Substitutions in an antibody Fv designed against a TF-B3 domain-containing protein from Nyssa sinensis

Target sequence (residues unprefixed): MNGRELSFKKKLSSTDVNRNLEIPRSRARHLPAGNQTMRVLEQNGRPWLLKCSRRRGGRRYLTDQWRDFVRTVTPRKGDILRFYYSAADVFRLDPLAL

Starting Fv (heavy chain H:, light chain L:, each numbered sequentially): VH: EVQLQESGPSLVKPSQTLSLTCSVTGDVNDWEPWSWIRKFPGNKLEYMGYIEESGRAYYHPSLKSRISITRDTSKNQHYLQLSSVTTEDTATYYCANSSLEYWGEGTLVTVSA VL: DIVLTQSPATLSVTPGDSVSLSCRASQSVKRYLHWYQQKSHESPRLLIKYVNKSVSGIPSRFSGSGSGTDFTLSINSVETEDFGMYFCQQSYSSPSTFGGGTKLEIK

The two are predicted to dock like this:
Amino acid sequence: MNGRELSFKKKLSSTDVNRNLEIPRSRARHLPAGNQTMRVLEQNGRPWLLKCSRRRGGRRYLTDQWRDFVRTVTPRKGDILRFYYSAADVFRLDPLAL
Amino acid sequence: EVQLQESGPSLVKPSQTLSLTCSVTGDVNDWEPWSWIRKFPGNKLEYMGYIEESGRAYYHPSLKSRISITRDTSKNQHYLQLSSVTTEDTATYYCANSSLEYWGEGTLVTVSA
Amino acid sequence: DIVLTQSPATLSVTPGDSVSLSCRASQSVKRYLHWYQQKSHESPRLLIKYVNKSVSGIPSRFSGSGSGTDFTLSINSVETEDFGMYFCQQSYSSPSTFGGGTKLEIK
């Protein structure tokens, strides 16, 4: 993504598509602390405001507009999302790839 | 909701640098990228590039050697410079937001001797 | 670069006709396909985003369909204010690209 540092990638599970996106524990970099909102931008797309929610066991999920993203873009199980760090709480997302 | 307005000279001579300003008003935020697009005679649209909140810009590969997009956050303005222009750069130039939902009015720039 | 090919180049219709405009991509753009209208002396206007998602202020007679490489903008019962240029645009792959346009004109 234009020389930006990759924060994480996710091969989507059925649960990610049907509920909330679970962030990989050991590979994510630059995630906001606590329950802060990530501004996720696709090239020439609308911003997606995804809350980085912490749950029991230290697992983190993207919530809020994640369901709107799924309804709009219709990602499938097995699709790969790549989130790149841009600035504090601002991330870039590659379009879907398999 | 935002409003965008392009400004700058309407006539530029070949080999000179085309310089345009986009002024943004309304619900301006400090994290959304801003884009430049041009429309050639004959209705061909070209996405020229964008500038993001960090000040980093990204350009259409065919323009990379002669395009510069910069910004002044305190003025809510971003700027397009296109160097070494030829008559083939004659076009209507637009600025727009990241999703291309809000466009400026456009400004016709003619490159002529 | 992903090439978007719009057809037909010109479509001549009478107000009240229903029409379909085609946009075909040289490779899959998934659902990252958007439609714009541009009338004479105006800026482009976003009509449909992400293939078939509505845009506030756009009449319901505009709708979109398709996926992957083959997309359609439909206008049910064309009105006189609909005449002008129509462009598709992909935001899947850098650089973002536009189709060559379809001119909708009065018969």

All structures and effects on binding are a model's predictions, presumably reasonable but not measured.

The first variant carries L:K30R in CDR-L1, where the lysine only grazes target residues L96 and L98. Against the starting design, it likely wins on binding and is kept. The arginine forms a salt bridge with D79 and rests against L96, although L:K53 loses its hydrogen bond to the R71 backbone. The charge is unchanged, so the gain probably reflects the longer reach and broader tip of arginine.

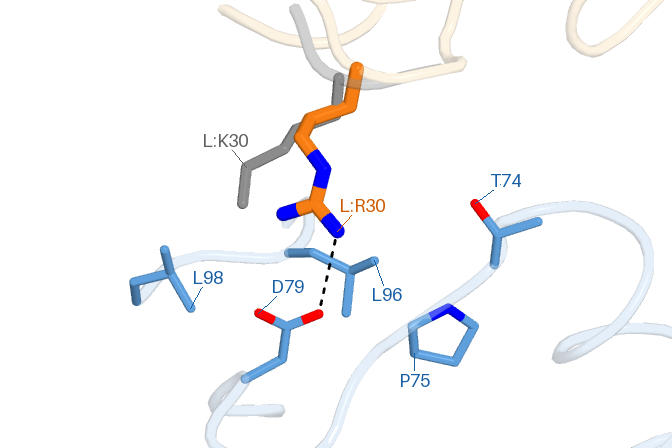
L:K30R near T74, D79, L96 and L98, with the old side chain in gray, the new one in orange and target residues in blue. Dashes in these pictures mark polar contacts in a single prediction; only those that persist from model to model count as bonds in the text.

L:Y50F alters a CDR-L2 tyrosine that hydrogen-bonds to E42 and lies against W48, T72 and V73. The variant shows reduced predicted binding. Phenylalanine still meets T72 and V73 but loses E42 and W48. The missing hydroxyl suggests that this position needs a polar interaction with the target.

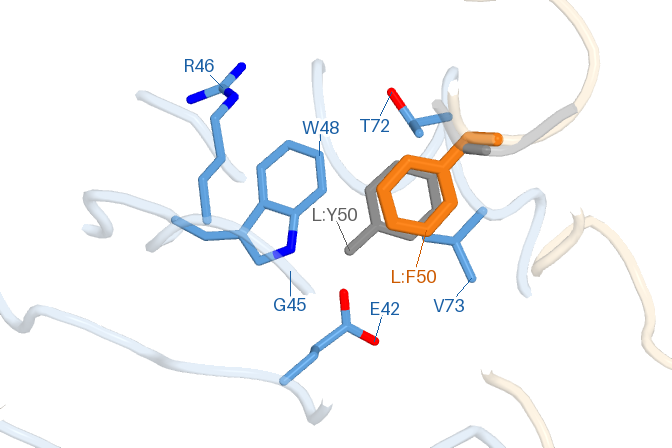
L:Y50F with E42, W48, T72 and V73.

H:S99L replaces a CDR-H3 serine that sits against G45. The predicted outcome is a large decline in binding. Leucine contacts R46 instead, while the H:W31 contact with V90 and the L:R30 contact with L96 disappear. The larger side chain may crowd this close approach and disturb the fit elsewhere.

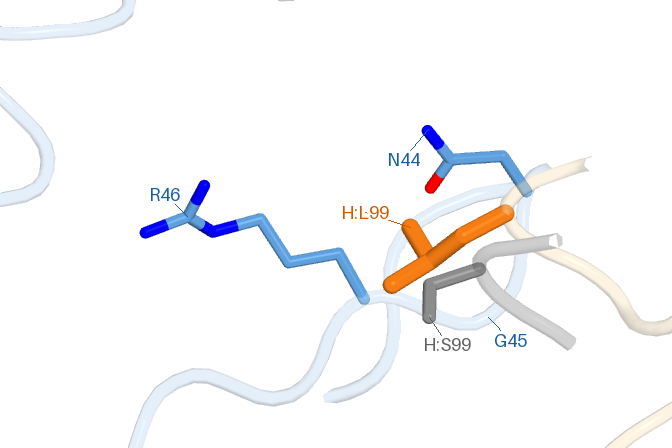
H:S99L beside N44, G45 and R46.

H:W31F changes the CDR-H1 tryptophan that covers R39, L41, P47 and V90. In the prediction, this is a setback. Phenylalanine only brushes R39, and the contacts of H:Y50, H:E52 and H:Y58 with R4 are lost. The smaller ring appears unable to span this largely nonpolar strand surface.

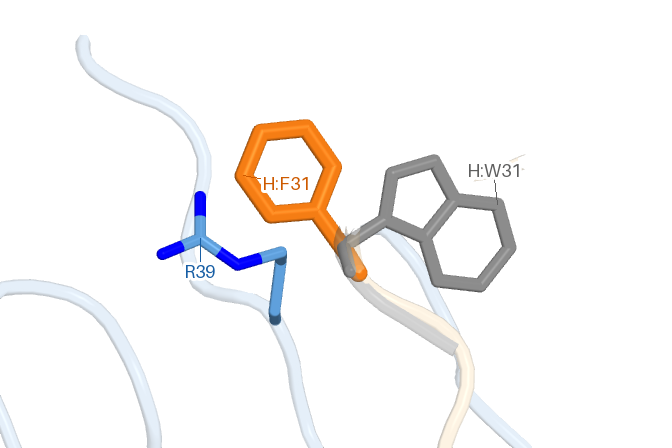
H:W31F near R39, with the old binder laid onto the new pose.

H:R56V + L:Y50D replaces a CDR-H2 arginine touching G3 and the tyrosine that engages E42, W48, T72 and V73. The pair is predicted to help binding and is carried forward. The valine has no stable target contact, while the aspartate forms a salt bridge with R46 and touches T72. The pose shifts away from R4, bringing H:W31 onto L49, H:E32 onto P47 and H:Y50 into a hydrogen bond with the Q43 backbone. The new charge pair is a plausible cause, but this variant alone cannot separate the substitutions.

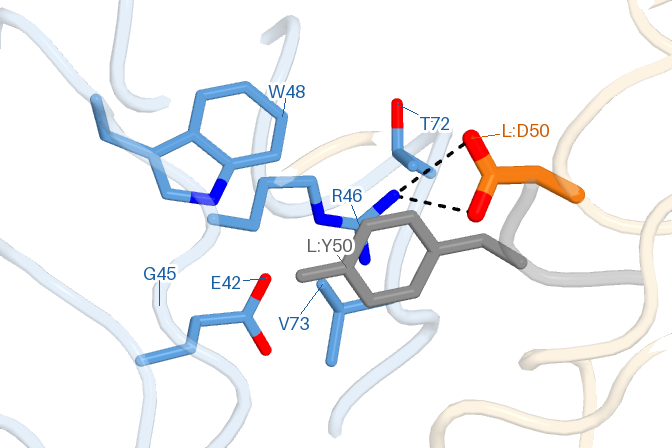
L:Y50D with E42, R46, W48, T72 and V73.

L:D50Y reverts the aspartate paired with R46 while retaining H:V56. Against the best design so far, it likely loses on binding. Tyrosine recovers its earlier partners, the pose shifts again, and the new contacts with L49, P47 and Q43 vanish. This isolates a contribution from L:D50, whose charge appears to suit the site better than an aromatic ring does.

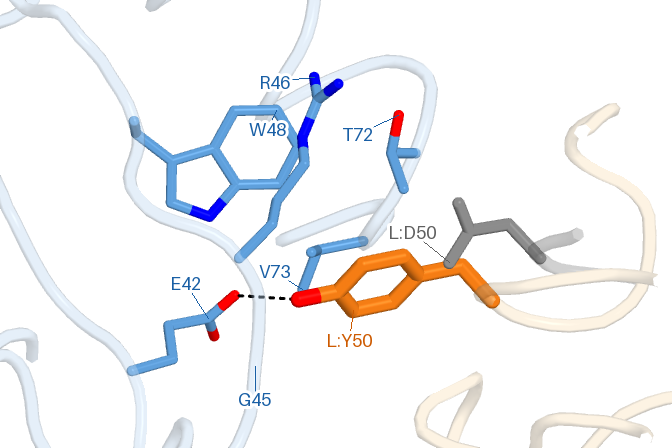
L:D50Y with E42, R46, W48, T72 and V73.

H:S54W + H:S98G changes a CDR-H2 serine that skims A87 and a CDR-H3 serine that lies against G45 and hydrogen-bonds to its backbone. The variant shows sharply reduced binding in the model. Tryptophan reaches A87, A88 and V90, but glycine makes only faint contact with N44, G45 and R46. The lost hydrogen bond, added loop flexibility or the tryptophan's bulk could each be responsible.

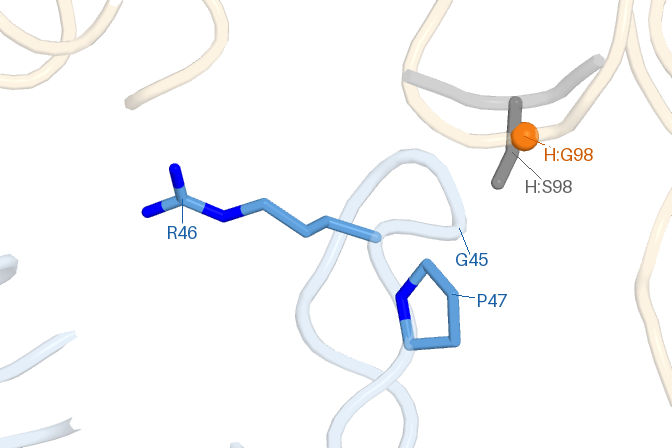
H:S98G beside G45, R46 and P47.

L:S91Q + L:Y92L alters CDR-L3, where the serine holds N44 through side-chain and backbone hydrogen bonds and the tyrosine bonds to the L96 backbone. The expected outcome for binding is a decline. Glutamine keeps only the backbone bond to N44, leucine rests on L98, and L:R30 loses its salt bridge with D79. The weakened polar network probably matters, though neither substitution can be singled out.

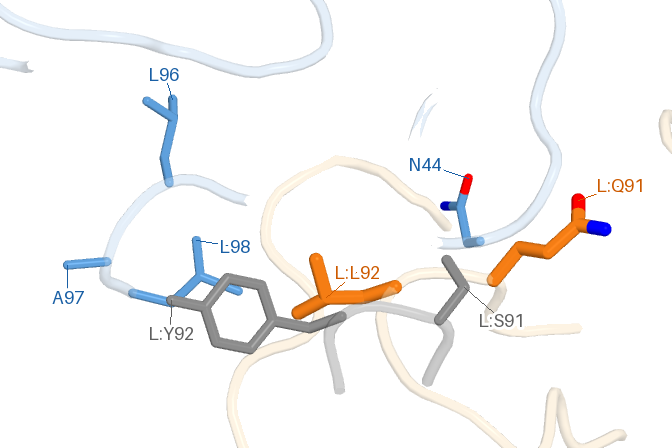
L:S91Q + L:Y92L with N44, L96, A97 and L98.

L:Y32Q replaces a CDR-L1 tyrosine that hydrogen-bonds to E42 and presses against E42 and V73. It amounts to a predicted setback. Glutamine bonds to E42, N44 and R46, but the ring's packing is gone, as is the bond from L:Y92 to the L96 backbone. Additional bonds from a flexible side chain apparently do not make up for the aromatic surface.

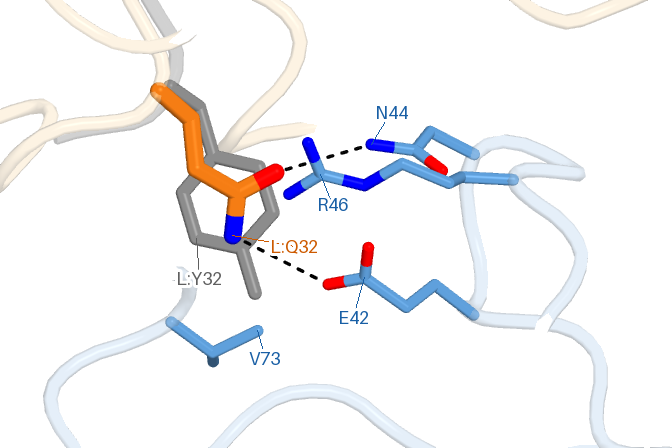
L:Y32Q with E42, N44, R46 and V73.

H:P33D changes the CDR-H1 proline lying against L41 and G45. For this binder, it is predicted to hinder binding severely. The model cannot place the variant reliably, so its contacts are unknown. A charge beside L41 could be unfavorable, as could the loss of proline's backbone constraint.

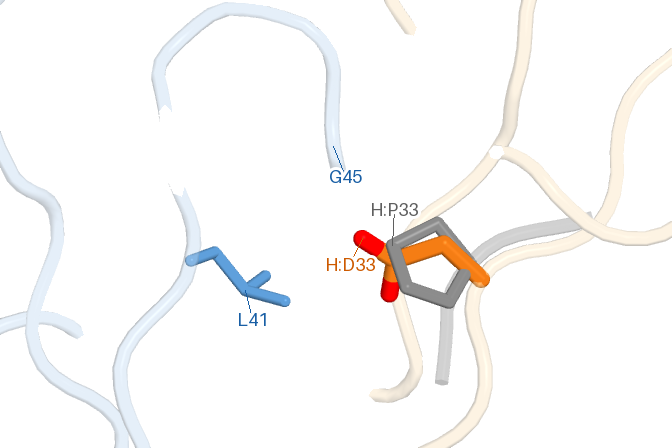
H:P33D near L41 and G45, with the variant laid onto the earlier design's pose.

H:P33S puts a small, uncharged residue at the same contact with L41 and G45. Against the best design so far, it likely loses on binding by a wide margin. Again no reliable pose emerges. Charge alone therefore cannot explain both results, and proline's rigidity or nonpolar ring is probably what matters.

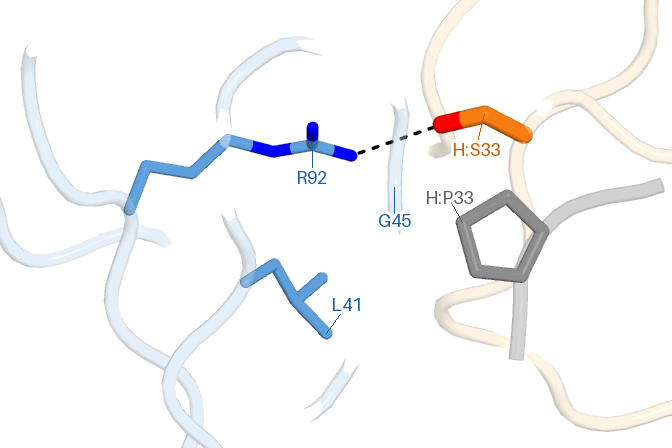
H:P33S with L41, G45 and R92.

H:S98Y + L:S91A replaces the serines that hydrogen-bond to the G45 backbone and to N44, respectively. The variant shows weaker computed binding. Tyrosine spreads along N44 to P47 and bonds to the N44 and R46 backbone, while alanine keeps only its backbone bond to N44. H:Y50 loses contact with N44, and both it and H:Y58 lose interactions with R92. The added bulk may displace CDR-H2, but the missing L:S91 hydroxyl could also contribute.

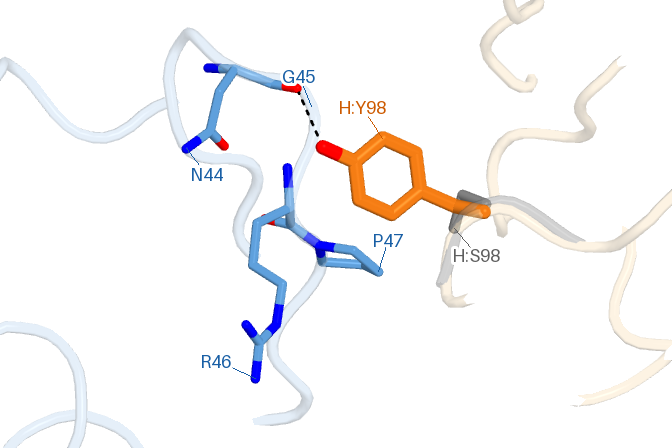
H:S98Y along N44, G45, R46 and P47, with the old binder laid onto the new pose.

H:E53M changes a CDR-H2 glutamate that, in the current pose, has only marginal contact with A88. The predicted outcome for binding is an improvement, and the variant becomes the best design so far. Methionine merely grazes R39, and H:E32 loses its contact with P47. These contacts do not explain the gain, although shedding an unpaired charge at the edge of the interface may help.

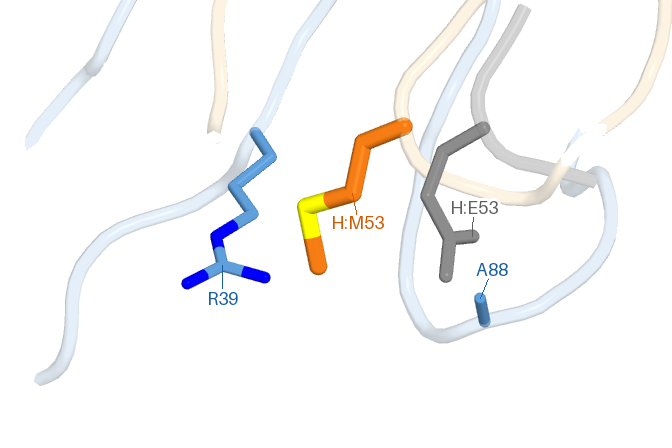
H:E53M near R39 and A88.

H:E52Y + H:S98I replaces a CDR-H2 glutamate that touches L41 and forms a salt bridge with R92, along with the serine bonded to the G45 backbone. The model indicates a major setback. No dependable pose is found. Both substitutions trade a polar interaction for bulk, and either could account for the result.

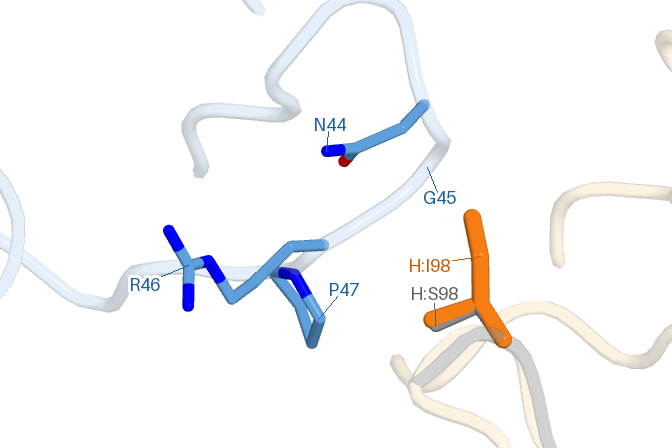
H:S98I beside N44, G45, R46 and P47, with the variant laid onto the earlier design's pose.

L:D50Y is tested again, now alongside H:M53, replacing the aspartate that pairs with R46. For this binder, it is expected to hinder binding. Tyrosine bonds to E42 and meets T72 and V73, but the salt bridge is gone and L:K49 lies close to the like-charged R46. The aspartate may thus both pair with R46 and offset the neighboring lysine.

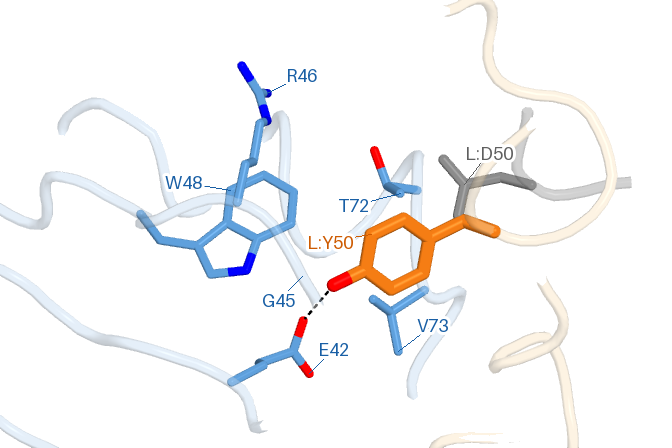
L:D50Y in the H:M53 background, with E42, R46, T72 and V73.

H:Y58W + L:Y92M replaces a CDR-H2 tyrosine that lies against R92 and hydrogen-bonds to it, and a CDR-L3 tyrosine that covers P95 and L98 and bonds to the L96 backbone. Against the best design so far, the pair likely loses heavily on binding. Tryptophan makes no persistent target contact, and methionine retains only L98. Both positions give up packing and hydrogen bonding, so the loss cannot be assigned to one.

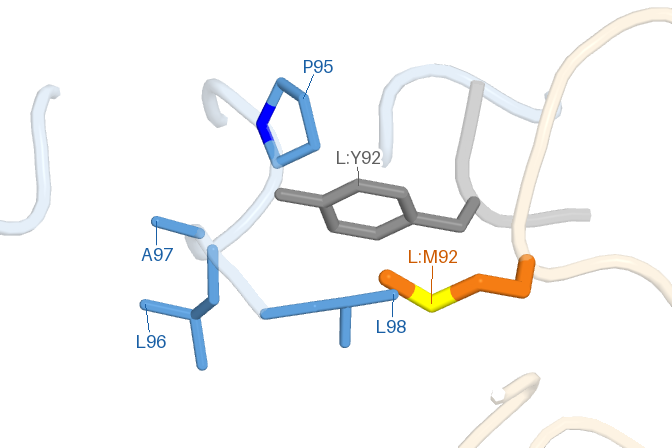
L:Y92M with P95, L96, A97 and L98.

The best design overall carries H:E53M + H:R56V + L:K30R + L:Y50D. Its interface is modelled with confidence, and its predicted binding is far better than that of the starting design.

Final sequence: VH: EVQLQESGPSLVKPSQTLSLTCSVTGDVNDWEPWSWIRKFPGNKLEYMGYIEMSGVAYYHPSLKSRISITRDTSKNQHYLQLSSVTTEDTATYYCANSSLEYWGEGTLVTVSA VL: DIVLTQSPATLSVTPGDSVSLSCRASQSVRRYLHWYQQKSHESPRLLIKDVNKSVSGIPSRFSGSGSGTDFTLSINSVETEDFGMYFCQQSYSSPSTFGGGTKLEIK

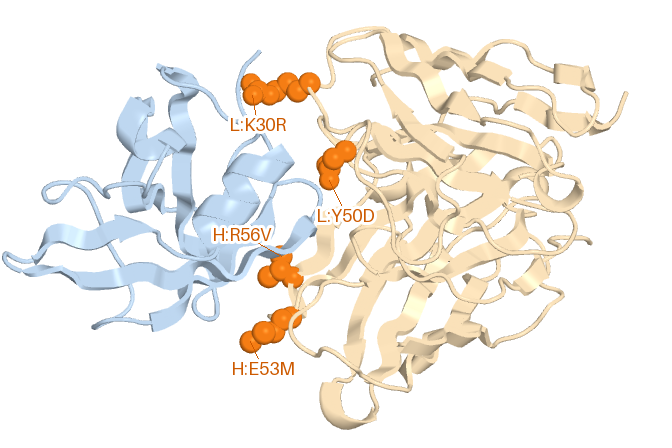
The final complex, with the target in pale blue, the binder in pale orange and side chains that differ from the start as orange spheres.

The predictions favor a binder that fits closely around target residues L41 to P47 and complements the nearby charges. On the heavy chain, this means a broad aromatic at H:W31 over R39, L41, P47 and L49, the rigid H:P33 against L41, and a small residue at H:S99. On the light chain, it means an acid at L:D50 facing R46, a long basic side chain at L:R30 reaching D79, and an aromatic with a hydroxyl at L:Y32 against E42. H:Y50, which was never varied, ties together Q43, N44, G45 and R92.

The predictions also support keeping the small hydroxyl side chains of H:S98 and L:S91 at G45 and N44, the H:E52 and H:Y58 contacts with R92, and L:Y92 over P95 to L98, although these positions were changed only in pairs. They argue against bulk in CDR-H3, a smaller ring at H:W31, polar replacements for H:P33 and a ring in place of L:D50. Extra contacts are not enough on their own, as several variants that add them lose established interactions and are predicted to bind less well.